Target, a NIPSNAP domain-containing protein from Halieaceae: MKNVLLAVLLLLPLGAMAQEDYSWGSYWSVTSVDTMDGRFDDYIADLKKNWRRSLEMQKKDGHVLSYRMFANADKRMGEPDLWLFVEHKSAGSAYDLPYDYWEKMADKLWGSTEKGDKANVKRGELRTIMSSTLLREFDFK

Starting binder, a nanobody: QVQLQESGGGLVQPGGSLRLSCAASGSSISVYNMGWYRQPPGKQREWVATILPGGSTYYADSVKGRFAISRDNAKNTVYLQMNDLKPEDTAVYYCNAFESYLFSWGQGTQVTVSS

The site on the target combines a loop bearing Tyr95, a strand carrying Arg127, Ile129 and Ser132, and helices that supply Trp51, Tyr99, Trp102, Asn120 and Arg123. Residues are numbered sequentially along each chain, not by an antibody scheme. All structures and binding effects here are computed predictions, not experimental findings.

Each step mutates the reference, meaning the best design so far.

## Step 1: P53R

Binder Pro53, in CDR2, only grazes target Ser132. What happens with P53R? Predicted affinity falls sharply. No reliable pose emerges, so contacts cannot explain the result.

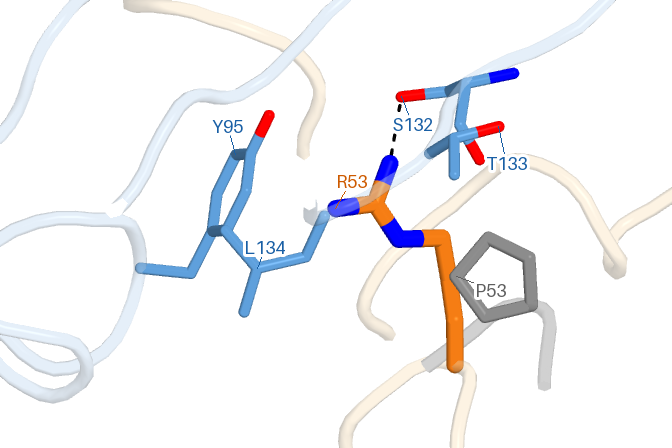
P53R near target Tyr95, Ser132 and Leu134, with the old side chain gray, the new one orange and target residues blue. Throughout, dashed lines are the polar contacts of just the one model drawn; the description keeps to bonds found in a majority of the models.

## Step 2: V31M

In CDR1, Val31 rests against target Ile129 and Ser131. How does the longer side chain of V31M fare? The predicted effect is negative. Methionine keeps both contacts and adds target Met130, so the contacts offer no clear reason; confining a flexible chain may cost more than it returns.

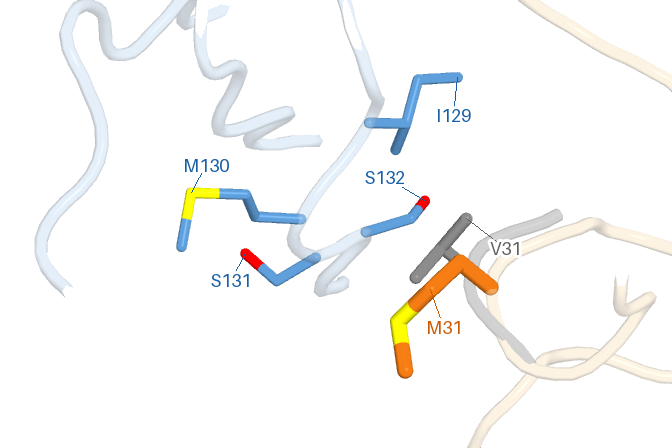
V31M beside target Ile129, Met130, Ser131 and Ser132.

## Step 3: T50S+S100R

Binder Thr50 lies against target Tyr95, while Ser100 in CDR3 skims target Trp51, Ser54 and Trp102. What does T50S+S100R do? It is predicted to destabilize the complex greatly. Ser50 hardly reaches Tyr95, and Arg100 only brushes target Ser29 and His88. Lost packing or positive charge near the target's arginines could be responsible.

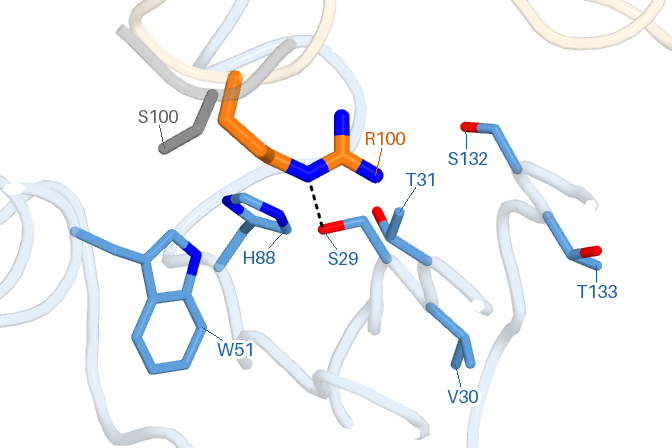
S100R with target Ser29, Thr31, Trp51 and His88.

## Step 4: Y58N+E99L

Binder Tyr58 touches target Tyr95, and binder Glu99 meets target Ile129 and forms salt bridges with Arg123 and Arg127. Where does Y58N+E99L lead? Predicted affinity falls. The pose shifts: Asn58 hydrogen-bonds to target Asp96, and Leu99 contacts target Ile129 and Ser132. The missing salt bridges are a plausible cause, though neither mutation is tested alone.

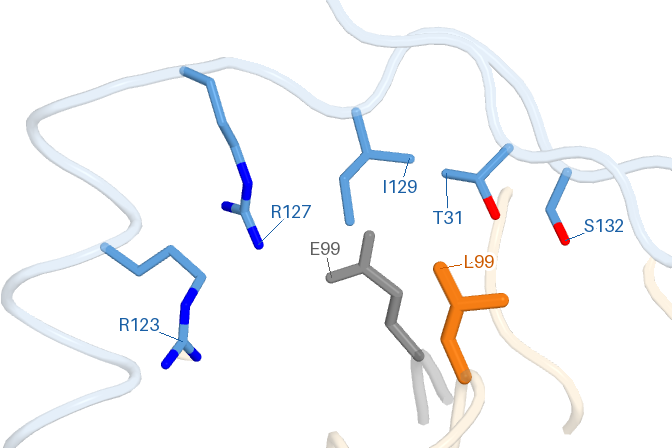
E99L among target Arg123, Arg127, Ile129 and Ser132.

## Step 5: L52Y+Y58S

In CDR2, Leu52 just reaches target Tyr95 and Leu134, while its neighbor Tyr58 leans on Tyr95. Does moving the aromatic ring, with L52Y+Y58S, matter? Predicted affinity is essentially unchanged, and the starting design remains the reference. Tyr52 meets Tyr95 and hydrogen-bonds to target Asp96, but Ser58 has no lasting contact, and binder Arg45 and Thr50 lose packing. Gains and losses may cancel.

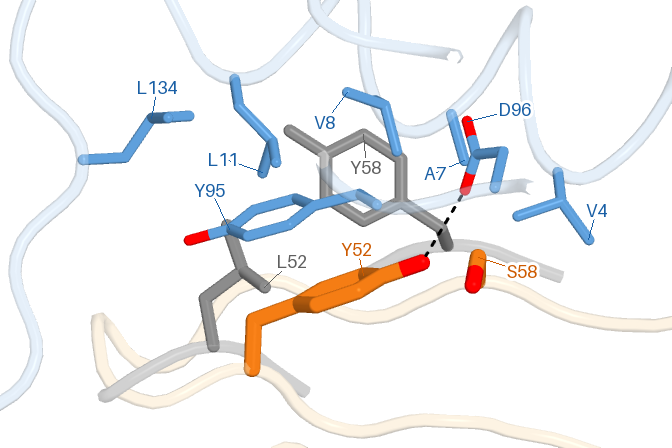
L52Y+Y58S with target Tyr95, Asp96 and Leu134.

## Step 6: N33P+L102G

Asn33 in CDR1 grazes target Ala94, whereas Leu102 in CDR3 sits against target Trp110, Asn120 and Arg123. What follows from N33P+L102G? Predicted affinity rises, and both mutations enter the reference.

Pro33 nestles against target Tyr95 and Ser132, while Gly102 has no steady partner. Binder Val31 gains contact with target Met130 and a backbone-to-backbone hydrogen bond with Ser132, and binder Leu52 settles onto target Leu134, although binder Tyr101 loses some contacts. Proline may brace CDR1 along the strand, and glycine may let CDR3 adjust; this step cannot separate the two.

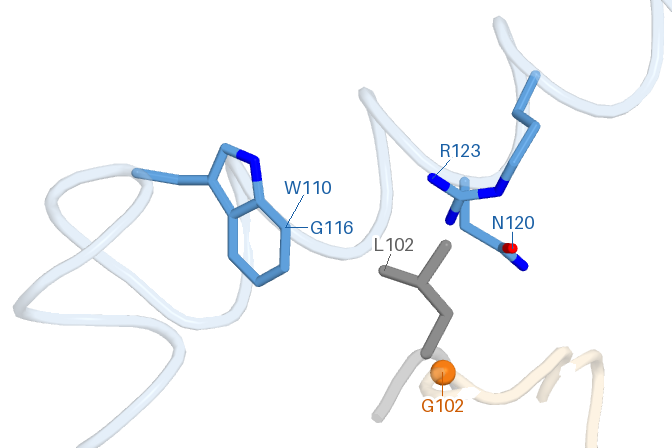
L102G near target Trp110, Gly116, Asn120 and Arg123.

## Step 7: F98K

Phe98 in CDR3 now contacts target Tyr95 and Trp102. What comes of trading ring for charge, with F98K? The predicted effect is neutral, and the reference keeps Phe98. Lys98 retains only Tyr95, its hydrocarbon stem perhaps standing in for part of the ring.

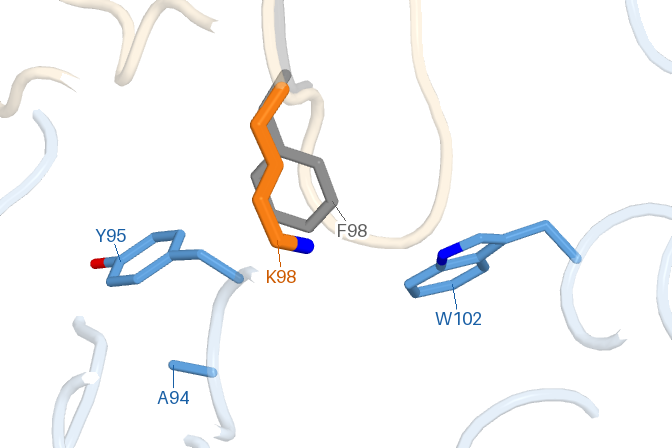
F98K with target Ala94, Tyr95 and Trp102.

## Step 8: Y101R

Tyr101 in CDR3 lies among target Asn50, Trp51, Ser54, Trp110 and Arg123, hydrogen-bonding to the last. How does Y101R compare? It is predicted to destabilize the complex. Arg101 instead touches target Trp102, and its backbone bonds to target Asn120. The tyrosine's niche, lined by tryptophans and an arginine, probably suits a neutral ring better than a flexible cation.

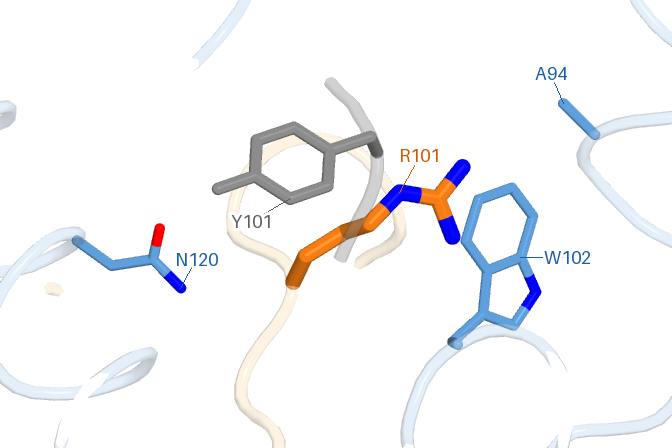
Y101R with target Ala94, Trp102 and Asn120, the old binder overlaid on the new pose.

## Step 9: S100D

Binder Ser100 now makes only glancing contact with target Thr31 and Trp51. What does a negative charge, S100D, do here? The predicted effect is positive, and the reference takes Asp100. It forms salt bridges with target Arg123 and Arg127, hydrogen-bonds to Tyr43 and touches Ile129. A short carboxylate appears to complement this basic patch, which also fits the outcome with arginine in step 3.

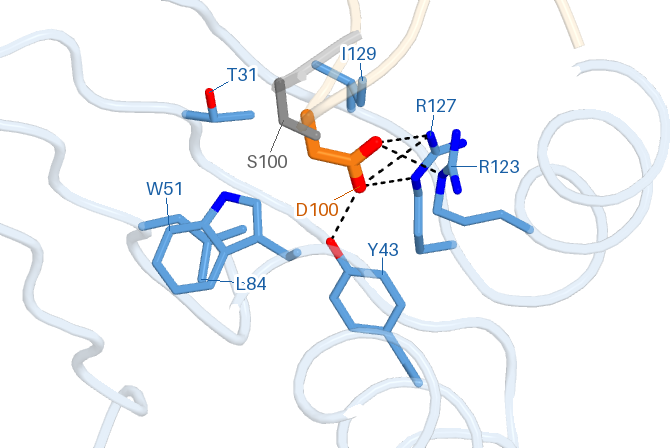
S100D among target Tyr43, Arg123, Arg127 and Ile129.

## Step 10: F103P

Phe103 in CDR3 rests on target Trp102, and its backbone hydrogen-bonds to target Asn120. How does the loop respond to F103P? The mutation is predicted to stabilize the complex and joins the reference.

Pro103 keeps the Trp102 contact but not the hydrogen bond. Framework Tyr37 gains bonds to the backbone of target Tyr95 and Leu97, and the backbone of binder Asp100 bonds to target Trp51. Meanwhile, target Arg123 loses its polar links to binder Asp100 and Tyr101, and binder Phe98 leaves Trp102. Proline may hold CDR3 in a shape that seats the nanobody better overall.

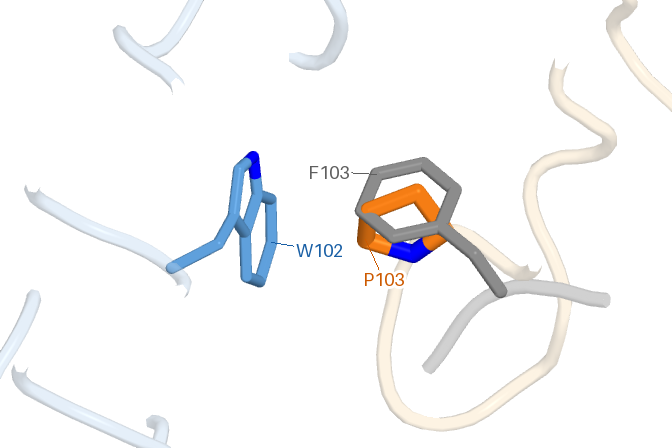
F103P beside target Trp102.

## Step 11: D100G

Binder Asp100 engages target Tyr43, Trp51, Arg127 and Ile129. What if D100G removes its side chain? Predicted affinity falls. Gly100 merely brushes Trp51, and binder Glu99 loses its hold on target Asn120, Arg127 and Ile129. Despite some new packing elsewhere, aspartate seems valuable both for its own bonds and for positioning its neighbor.

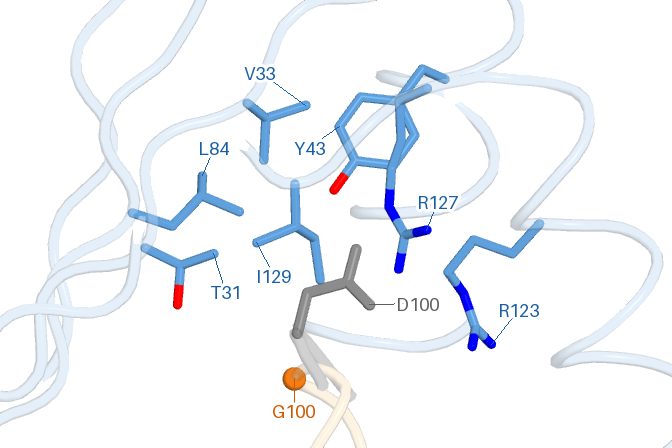
D100G with target Tyr43, Arg123, Arg127 and Ile129.

## Step 12: L52Y

Binder Leu52 now sits against target Tyr95 and Leu134. What does L52Y do on its own? Here the predicted effect is negative. Tyr52 keeps both contacts and bonds to the backbone of target Ala91, but binder Tyr58 loses target Gly92. The two tyrosines may crowd each other, which would fit the neutral result when position 58 is serine, although the reference also differs from that of step 5.

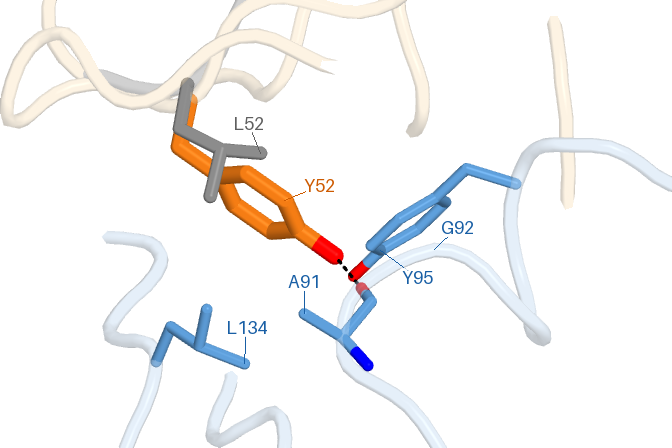
L52Y near target Ala91, Gly92, Tyr95 and Leu134.

## Step 13: P33N+D100G

Binder Pro33 contacts target Tyr95 and Ser132, and binder Asp100 bonds to target Tyr43, Trp51 and Arg127. What results from P33N+D100G? Predicted affinity falls steeply. Both new residues make only faint contacts, binder Val31 loses its backbone bond to Ser132, and binder Tyr37 its bond to Tyr95. The fall exceeds that of D100G alone, suggesting that Pro33 contributes in its own right, probably by aligning CDR1.

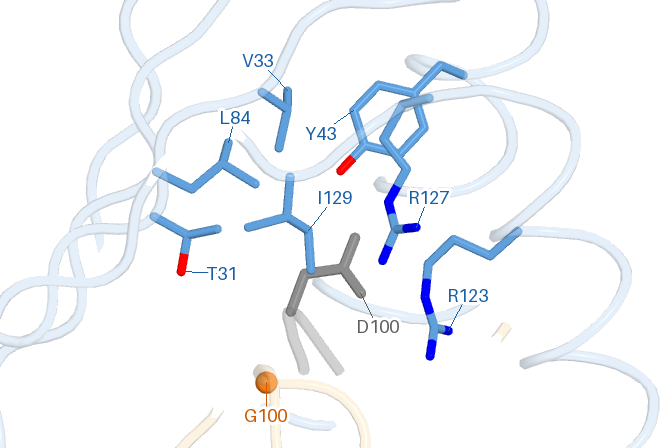
D100G, one mutation of the pair, near target Tyr43, Arg127 and Ile129.

## Step 14: G102P

Binder Gly102 scarcely touches target Trp102. What does G102P, another proline in CDR3, bring? It is predicted to destabilize the complex severely. Pro102 contacts target Gly116 and makes a backbone bond to Asn120, but binder Glu99 loses its own bond to Asn120, and binder Tyr32 and Tyr58 lose packing. The loop may need a backbone shape here that proline cannot adopt.

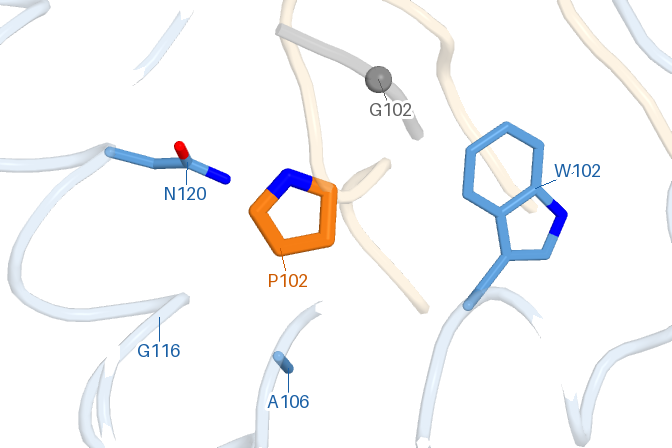
G102P with target Trp102, Ala106, Gly116 and Asn120.

## Step 15: Y101D

Binder Tyr101 now hydrogen-bonds to target Asp46 and the backbone of Leu47, and also lies against Asn50, Trp51, Trp110 and Arg123. How does an acid fare here, with Y101D? Predicted affinity falls. Asp101 touches Trp51 and forms a salt bridge with Arg123, while binder Asp100 loses target Ile129. The charge pair apparently cannot replace the ring's broad contact and hydrogen bonds.

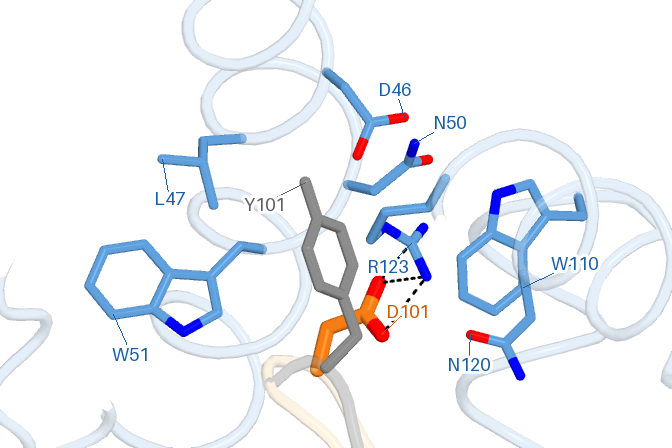
Y101D among target Asp46, Leu47, Trp51, Trp110 and Arg123.

## What the target asks of a binder

The best design carries N33P+S100D+L102G+F103P, and its predicted affinity is far above that of the start: QVQLQESGGGLVQPGGSLRLSCAASGSSISVYPMGWYRQPPGKQREWVATILPGGSTYYADSVKGRFAISRDNAKNTVYLQMNDLKPEDTAVYYCNAFEDYGPSWGQGTQVTVSS

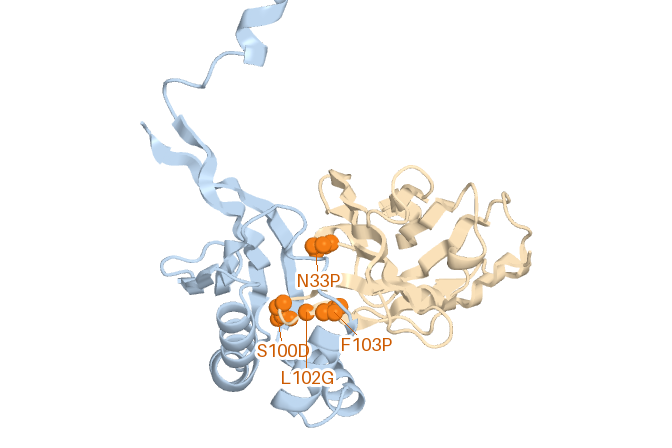
The final complex, with the target pale blue, the binder pale orange and the side chains that differ from the start as orange spheres.

In CDR3, the predictions favor acids at 99 and 100 facing target Arg127, with Asp100 also reaching target Tyr43. They favor tyrosine at 101, among the target's helices by Trp51 and Trp110, followed by glycine and then a proline resting on target Trp102. The glycine's advantage over the original leucine is never isolated.

Elsewhere they favor compact, nonpolar side chains: binder Val31 along the target's strand, Pro33 against target Tyr95 and Ser132, and Leu52 against target Tyr95 and Leu134. Framework Tyr37, Arg45 and Trp105, never mutated here, gather around target Tyr99.

The predictions disfavor arginine at binder position 53, methionine at 31, tyrosine at 52 alongside Tyr58, loss of the acid at 100, either charge at 101 and proline at 102. An added contact is no guarantee of higher predicted affinity, especially when neighboring residues give up theirs.